# Refining a minibinder against a hemerythrin-like domain

The target is a hemerythrin-like domain-containing protein from an unclassified Chloroflexota bacterium. The binding site runs along its helices, combining a largely nonpolar strip with charged edges, and extends onto a loop and the C-terminal tail.

Target sequence: MTQTLPQVGHEHHERLLQHVNQLPEVADRLLTEPAAELRADVDGIAEFLTGTLVPHVDSAERTLYPELERMYQNRHSMSPMRREHVEVRRLVAEFAKLTAEIDAGHTSLGRTLALRRVLFQLYALLKIHLAEEEVYLRIVDHGVATDVADVLAAALDHPGFRTA

The starting binder was a 68-residue pair of helices joined by a loop: MKRIEKFFEEEMRAIFIFLIELLKDYKKDGEDMDPEVVKILPKMFFIILKEIRKEFKKRLKEIEKKIK

Here is the predicted structure of the unmutated complex.
């Protein structure tokens, strides 16, 4: 890894999960609270997506995934992880589009439900994606000969992947 | 059926479909991947799906408390 911290490490994943795990509550509050009460929370999500999540996605593609491909001697494709990043970027763009329409005064039940759906899709995708990356980070730490089932069990024991 | 429960069921179904499509993408590249990693992907998917369902149930309970 040439430059991975703070953009790609185990500690960075924990920070990402803290934000990701808050998305369902904000999504619920979109149904029950006035938009003015949620402005700071929605702005905080926008800042997380563009200021933290997208840079993480970029860093993983630049550093982590090529390192894994090299460690596996190109016998393990990271294409599925890159396709998940395409979907992450699509959902981030959709979030920005919907929030801009709401900020411009074009609020409706339909846009509120669409924004809620994007938040839940981000929640679900990122929980899966970050669990996969946590496994890969442990493979980087311990080598490709590592028992992957044991690595999965260890990766998923972290509180960030469990609902309270 | 309660309207709130039906709404959450429809949302969970939409998320389930979304995640199934994600898993199908992994099948496209399975021959180009380490077999031990491919073997654990369904297990990981299932574990995380259980946690997502648990979160939805928690959300439904929290909403029901607010309308009482």
């Amino acid at each position: 890894m040439t430059q991975t911290l703070p953009q790609v490490g185990h500690e960075h994943h924990e920070r990402l999960l803290q934000h990701v795990n808050q998305l369902p509550e904000v999504a619920d509050r979109l149904l029950t609270e006035p938009a003015a009460e949620l402005r700071a929370d929605v702005d905080g999500i926008a800042e997380f997506l563009t200021g933290t999540l997208v840079p993480h996605v970029d860093s993983a593609e630049r550093t982590l995934y090529p390192e894994l491909e090299r460690m596996y001697q190109n016998r393990h494709s990271m294409s599925p992880m890159r396709r998940e990043h395409v979907e992450v970027r699509r959902l981030v763009a959709e979030f920005a589009k919907l929030t801009a329409e709401i900020d411009a005064g074009h609020t409706s039940l339909g846009r509120t439900l669409a924004l809620r759906r994007v938040l839940f899709q981000l929640y679900a995708l990122l929980k899966i994606h970050l669990a996969e990356e946590e496994v890969y980070l442990r493979i980087v730490d311990h080598g490709v000969a590592t028992d992957v089932a044991d690595v999965l069990a260890a990766a998923l024991d972290h509180p960030g992947f469990r609902t309270a | 059926m309660k309207r709130i429960e039906k709404f959450f069921e429809e949302e969970m179904r939409a998320i389930f479909i979304f995640l199934i499509e994600l898993l199908k993408d992994y099948k496209k590249d399975g021959e180009d991947m380490d077999p031990e990693v491919v073997k654990i992907l369904p297990k990981m998917f299932f574990i995380i799906l259980k946690e997502i369902r648990k979160e939805f149930k928690k959300r439904l309970k929290e909403i029901e408390k607010k309308i009482k």

All structures and changes in binding described here came from computation, not experiment. Each variant was built on the running best and compared with it.

## Glu11Leu/Asp29Ser

This pair brought a large predicted loss. Binder Glu11 and Asp29 had formed salt bridges with target Arg116 and Arg83, and neither new side chain could supply that charge. The binder shifted, leaving Leu11 against target Phe120 and Gln121 and Ser29 without a steady partner.

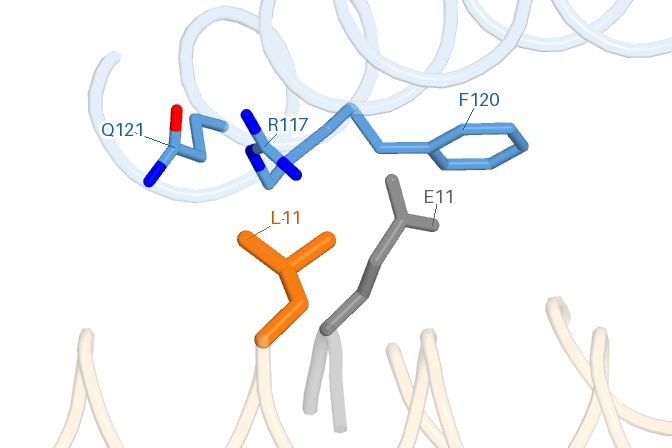
Glu11Leu near target Arg117, Phe120 and Gln121, with the old binder laid onto the new pose (old side chain gray, new orange, target residues blue). Each close-up shows one of several predicted models, with close polar atoms joined by dashes; some don't hold up in repeat predictions, and the text doesn't count them.

## Met44Gln/Lys54Tyr

The modelled interaction became much weaker. In the second helix, Met44 had rested on target Ala131, Glu132 and Leu152. The more polar Gln44 touched Ala131 and Val135 instead, perhaps a poor match for such nonpolar neighbors. Tyr54 lost the hydrogen bond from lysine to the backbone of target Thr163.

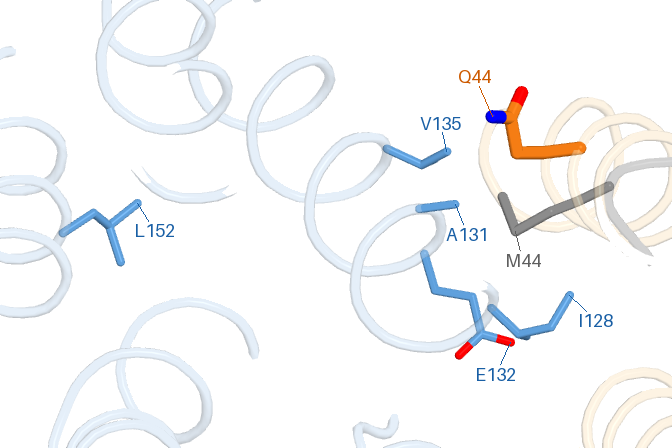
Met44Gln among target Ile128, Ala131, Glu132, Val135 and Leu152.

## Ile48Ala/Arg59Ile

The variant ranked worse. Binder Ile48 had nestled among target Lys127, Ile128, Ala131, Leu156 and Phe161, whereas alanine reached only Ile128, probably leaving the patch underfilled. Ile59 lay against target Asp28 and Phe120 but gave up arginine's salt bridge to Asp28.

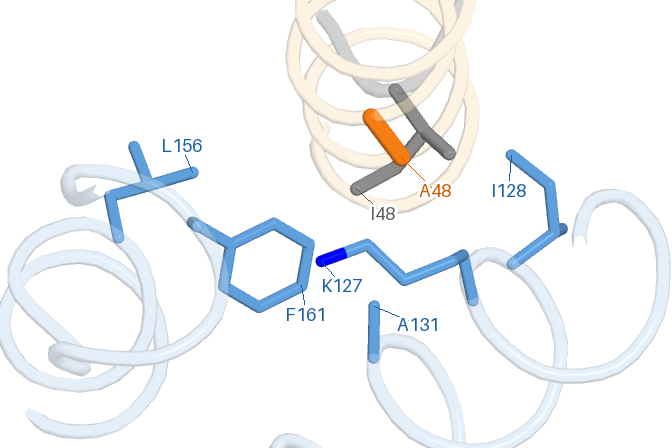
Ile48Ala beside target Lys127, Ile128, Ala131, Leu156 and Phe161.

## Phe8Asp/Phe18Leu/Asp29Asn

A large loss was predicted, and the binder could not be placed reliably. In its first helix, Phe8 had only grazed the target, Phe18 had covered target Glu87, Gln121 and Leu125, and Asp29 had paired with target Arg83. Removing aromatic surface or that charge may have mattered, but the new contacts are unknown.

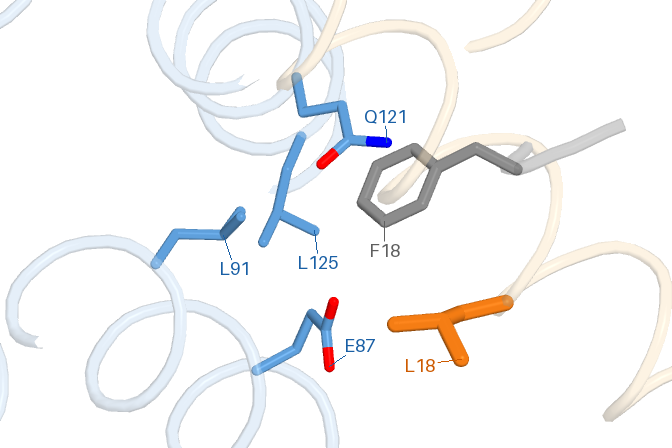
Phe18Leu near target Glu87, Leu91, Gln121 and Leu125, with the variant laid onto the earlier pose.

## Phe7Trp/Glu11Arg

These replacements ranked far worse and yielded no trustworthy binding geometry. Binder Phe7 had leaned on target Leu113 and Arg116, while Glu11 paired with Arg116. Reversing that charge could cause repulsion, and the larger tryptophan might crowd the site.

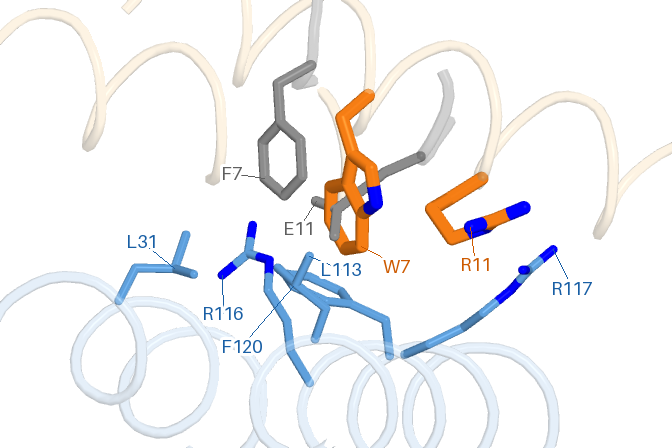
Phe7Trp/Glu11Arg near target Leu31, Leu113, Arg116, Arg117 and Phe120, with the variant laid onto the earlier pose.

## Tyr26Phe/Asp32Gln/Glu51Asp

Predicted affinity was essentially unchanged, and the starting design remained the running best. Phe26 stayed on target Pro80 but lost tyrosine's hydrogen bonds to target Glu84 and Glu132. Gln32 kept the loop's bond to target Ser77, which needs only backbone atoms. Asp51 exchanged hydrogen bonds with target Thr163 for a salt bridge to Arg162, so gains and losses may have cancelled.

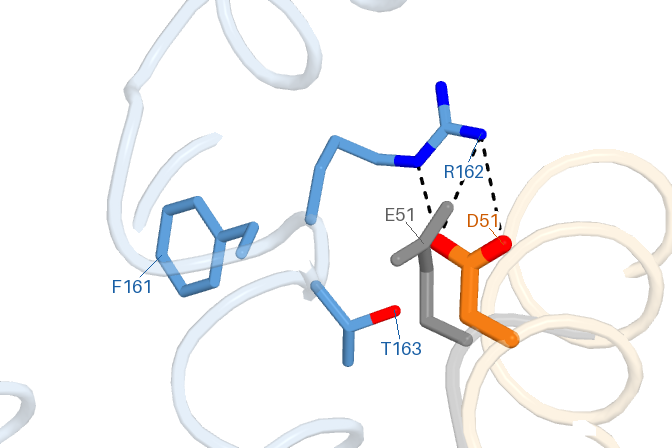
Glu51Asp beside target Phe161, Arg162 and Thr163.

## Met33Gly/Glu51Asp/Arg59Tyr

This combination is expected to reduce affinity sharply, and its placement was uncertain. Glycine removed a loop side chain that had touched target His76 and Pro80, while tyrosine removed the charge facing target Asp28. Glu51Asp had just appeared in a neutral variant, making the other two replacements likelier causes.

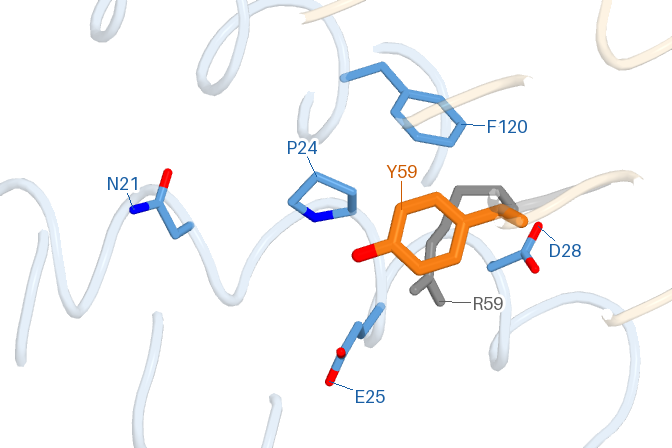
Arg59Tyr near target Asn21, Pro24, Glu25, Asp28 and Phe120.

## Ile15Phe/Leu19Ile/Lys66Met

The result was a large predicted loss. Binder Ile15 had sat on target Phe120 and Gln121, but Phe15 lay on Ala124, Leu125 and Ile128, and Ile19 lost leucine's contact with Ala124. Met66 settled against target Thr32. The binder moved and broke its salt bridge to target Arg116, suggesting that shape matters here as well as hydrophobicity.

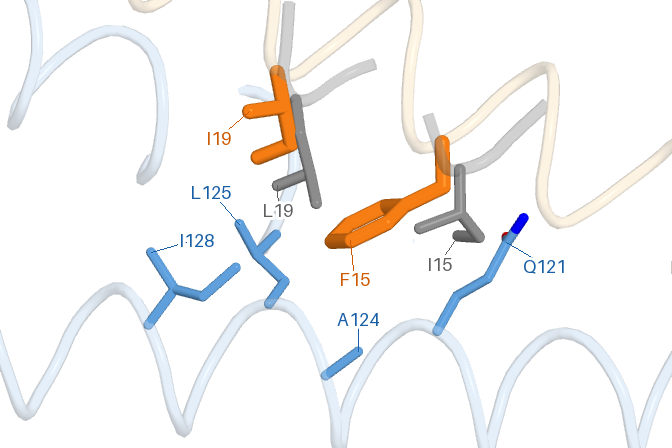
Ile15Phe/Leu19Ile near target Gln121, Ala124, Leu125 and Ile128, with the old binder laid onto the new pose.

## Glu9Lys/Ala14Asn/Asp25Trp

A predicted gain made this variant the running best, and all three replacements were carried forward. Binder position 9 still had no steady contact, and position 14 still only brushed target Arg117. Trp25 lay against target Arg83, as aspartate had, though the backbone hydrogen bond was lost. A broad ring can suit arginine's flat surface, but no replacement was tested alone.

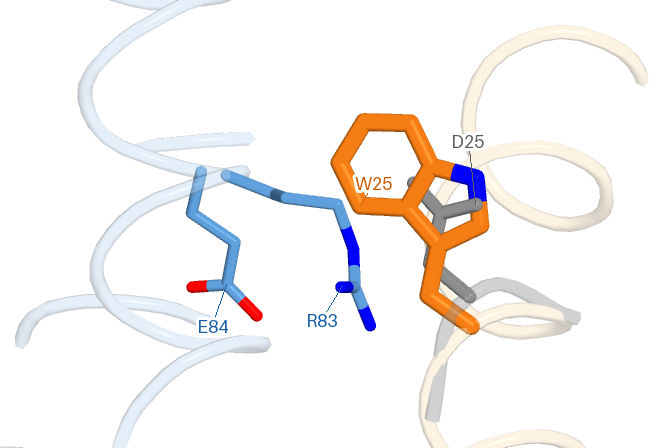
Asp25Trp beside target Arg83 and Glu84.

## Phe18Lys/Asp29Tyr

The modelled interaction weakened. Lys18 formed a salt bridge with target Glu87, but it also approached the like-charged target Arg90 and gave up phenylalanine's packing on Gln121 and Leu125. Tyr29 touched target Ser79 and Pro80 while losing the salt bridge to Arg83. The new ion pair apparently did not repay these costs.

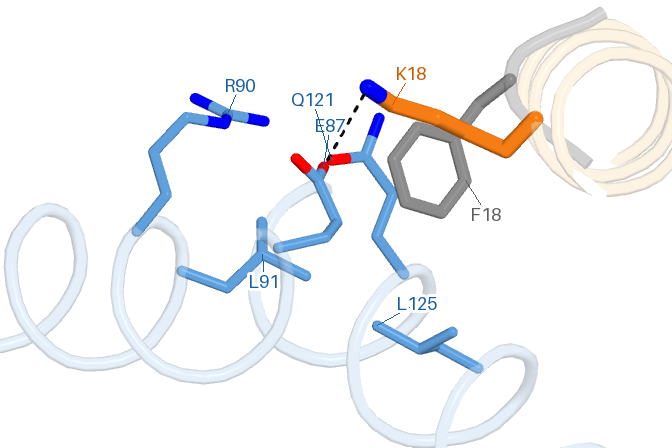
Phe18Lys among target Glu87, Arg90, Leu91, Gln121 and Leu125.

## Phe8Tyr/Glu11Gln/Arg59Lys

This set ranked worse. Tyr8 gained a hydrogen bond to target Asp28 and contact with Phe120, while Lys59 moved its salt bridge from target Asp28 to Glu25 and left Phe120. Binder position 11 was only loosely engaged before and after. Ile15 and Phe18 also slipped off target Gln121, so disturbed packing along the first helix may have contributed.

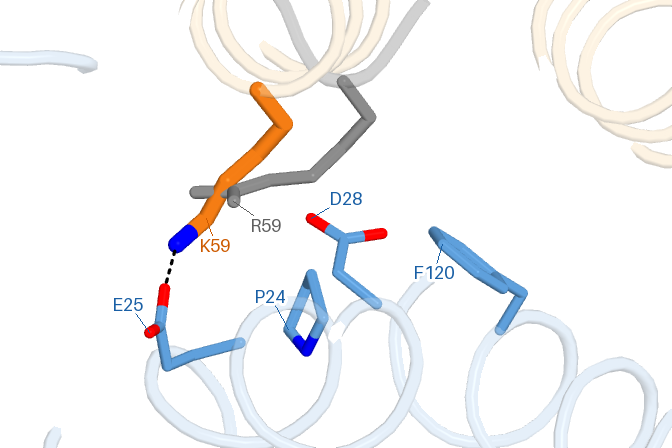
Arg59Lys near target Pro24, Glu25, Asp28 and Phe120.

## Tyr26Arg/Arg59Trp

Affinity is expected to fall steeply, and no dependable arrangement of the complex emerged. Binder Tyr26 had lain on target Pro80 and bonded to Glu84 and Glu132, while Arg59 paired with target Asp28. Losing the ring at 26 or the charge at 59 could be responsible.

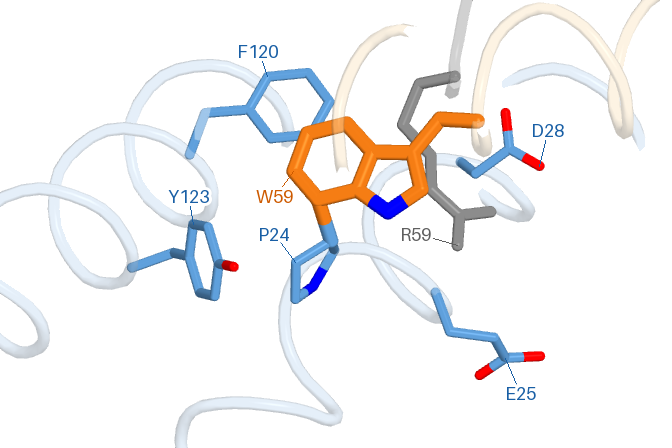
Arg59Trp near target Pro24, Glu25, Asp28, Phe120 and Tyr123.

## Glu11Pro/Lys58Arg/Lys66Glu

The variant ranked far worse. All three binder positions went from glancing contacts to no steady ones, which alone explains little. Proline lacks the backbone NH that a helix needs, however, and may have distorted the first helix. The binder shifted, losing packing against target Gln121 and Ala124.

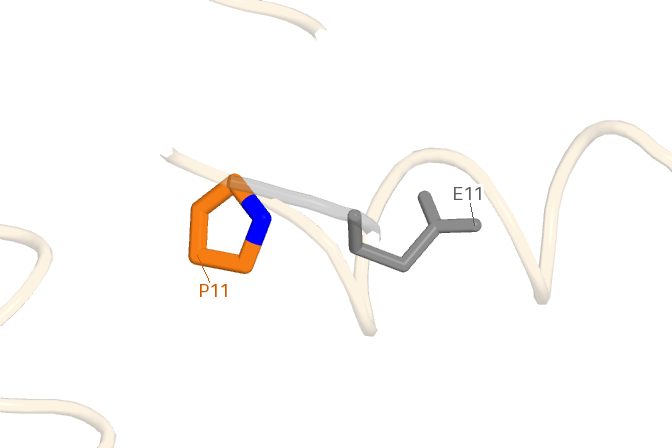
Glu11Pro, with the old binder laid onto the new pose and no target residue close enough to draw.

## Arg59His/Ile63His

The two histidines gave a large predicted loss. His59 still touched target Pro24, Asp28 and Phe120 and added Glu25, but the salt bridge to Asp28 disappeared. Binder position 63 remained peripheral. Histidine is mostly uncharged at neutral pH, so it probably suits this acidic edge poorly.

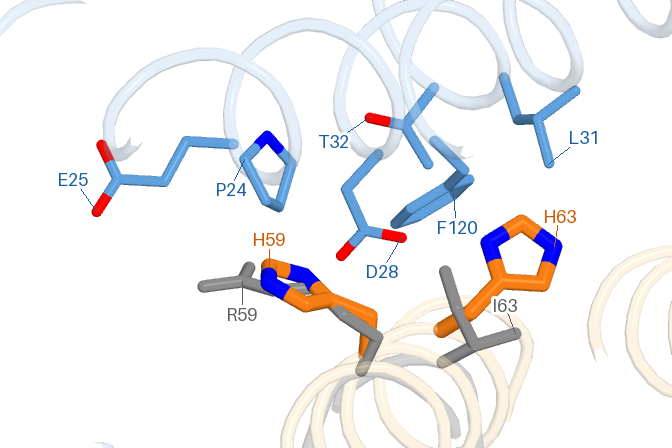
Arg59His/Ile63His near target Pro24, Glu25, Asp28, Leu31, Thr32 and Phe120.

## Ile40Lys/Met44Thr

Here the modelled interaction grew far weaker. Of isoleucine's partners, target Val148, Ala149 and Leu152, Lys40 kept only Val148. The short Thr44 retained target Leu152 but no longer reached Ala131 or Glu132. Both put polar groups on a mostly hydrophobic surface, a plausible reason for the loss.

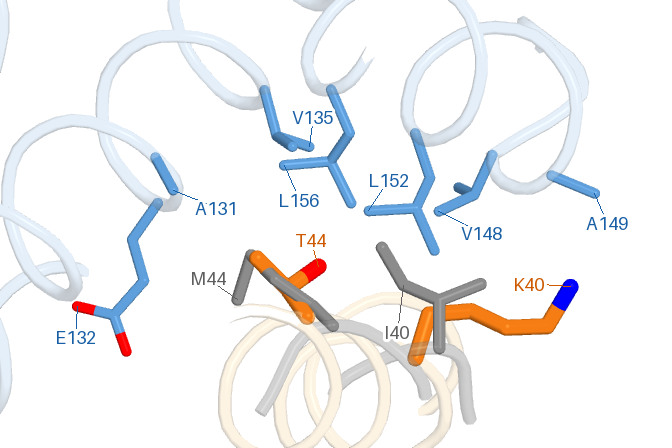
Ile40Lys/Met44Thr near target Ala131, Glu132, Val135, Val148, Ala149, Leu152 and Leu156.

## Phe18Tyr/Glu62Arg

This pair is expected to enhance affinity, and it was carried forward into a new running best. Tyr18 kept its ring against target Glu87 and Gln121 and added a hydrogen bond to Glu87, though it left Leu125. Unlike lysine, it offered a donor without a positive charge near target Arg90. Binder position 62, previously out of steady contact, now grazed target Glu25 and may have added electrostatic attraction. Either replacement could account for the gain.

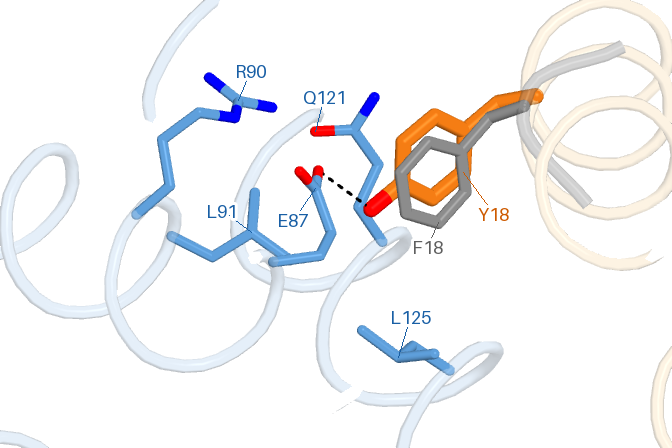
Phe18Tyr among target Glu87, Arg90, Leu91, Gln121 and Leu125.

## Asp34Arg/Phe45Tyr/Lys58Arg

A predicted loss followed. In the binder loop, Arg34 preserved the contacts with target Tyr72 and His76 but brought positive charge close to target Arg75. Tyr45 and Arg58 kept their predecessors' partners, while binder Tyr26 lost its bond to target Glu84. Repulsion is a plausible cause, though it was not isolated.

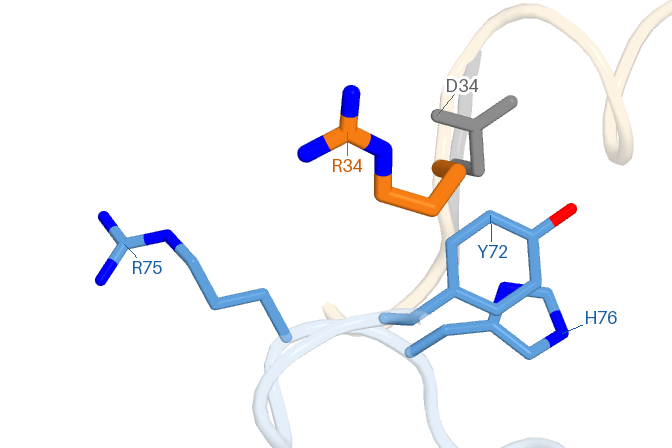
Asp34Arg beside target Tyr72, Arg75 and His76.

## What this target wants from a binder

The best design overall carried Glu9Lys/Ala14Asn/Phe18Tyr/Asp25Trp/Glu62Arg. It ranked better than the start, and its interface was predicted with confidence.

Final sequence: MKRIEKFFKEEMRNIFIYLIELLKWYKKDGEDMDPEVVKILPKMFFIILKEIRKEFKKRLKRIEKKIK

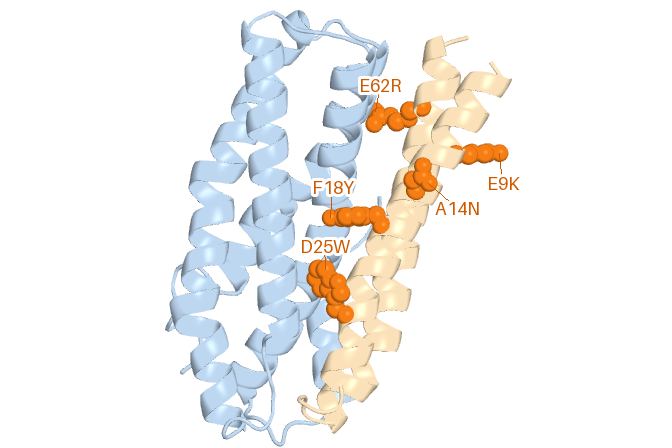
The whole final complex, with the target pale blue, the binder pale orange and side chains that differ from the start as orange spheres.

Because replacements always came in groups, preferences at single positions are inferences. The predictions favor a well-fitted hydrophobic center: binder Ile15 and Leu19 on target Phe120, Ala124 and Ile128, and binder Ile40, Met44 and Ile48 on the surface that includes target Ala131, Val148, Leu152, Leu156 and Phe161.

Around that center, they favor acids at binder positions 11 and 29, facing target Arg116 and Arg83, and arginine at 59, facing target Asp28. Every variant that replaced one of these ranked worse. Aromatic side chains suit the mixed surfaces, with binder Tyr18 bonding to target Glu87, Trp25 resting on target Arg83, and a ring at 26 covering target Pro80. Binder positions 32 and 51 appear more forgiving.

The predictions argue against small or polar side chains in the hydrophobic center, extra bulk at binder position 15, proline within the first helix, and positive charge close to target Arg75, Arg90 or Arg116.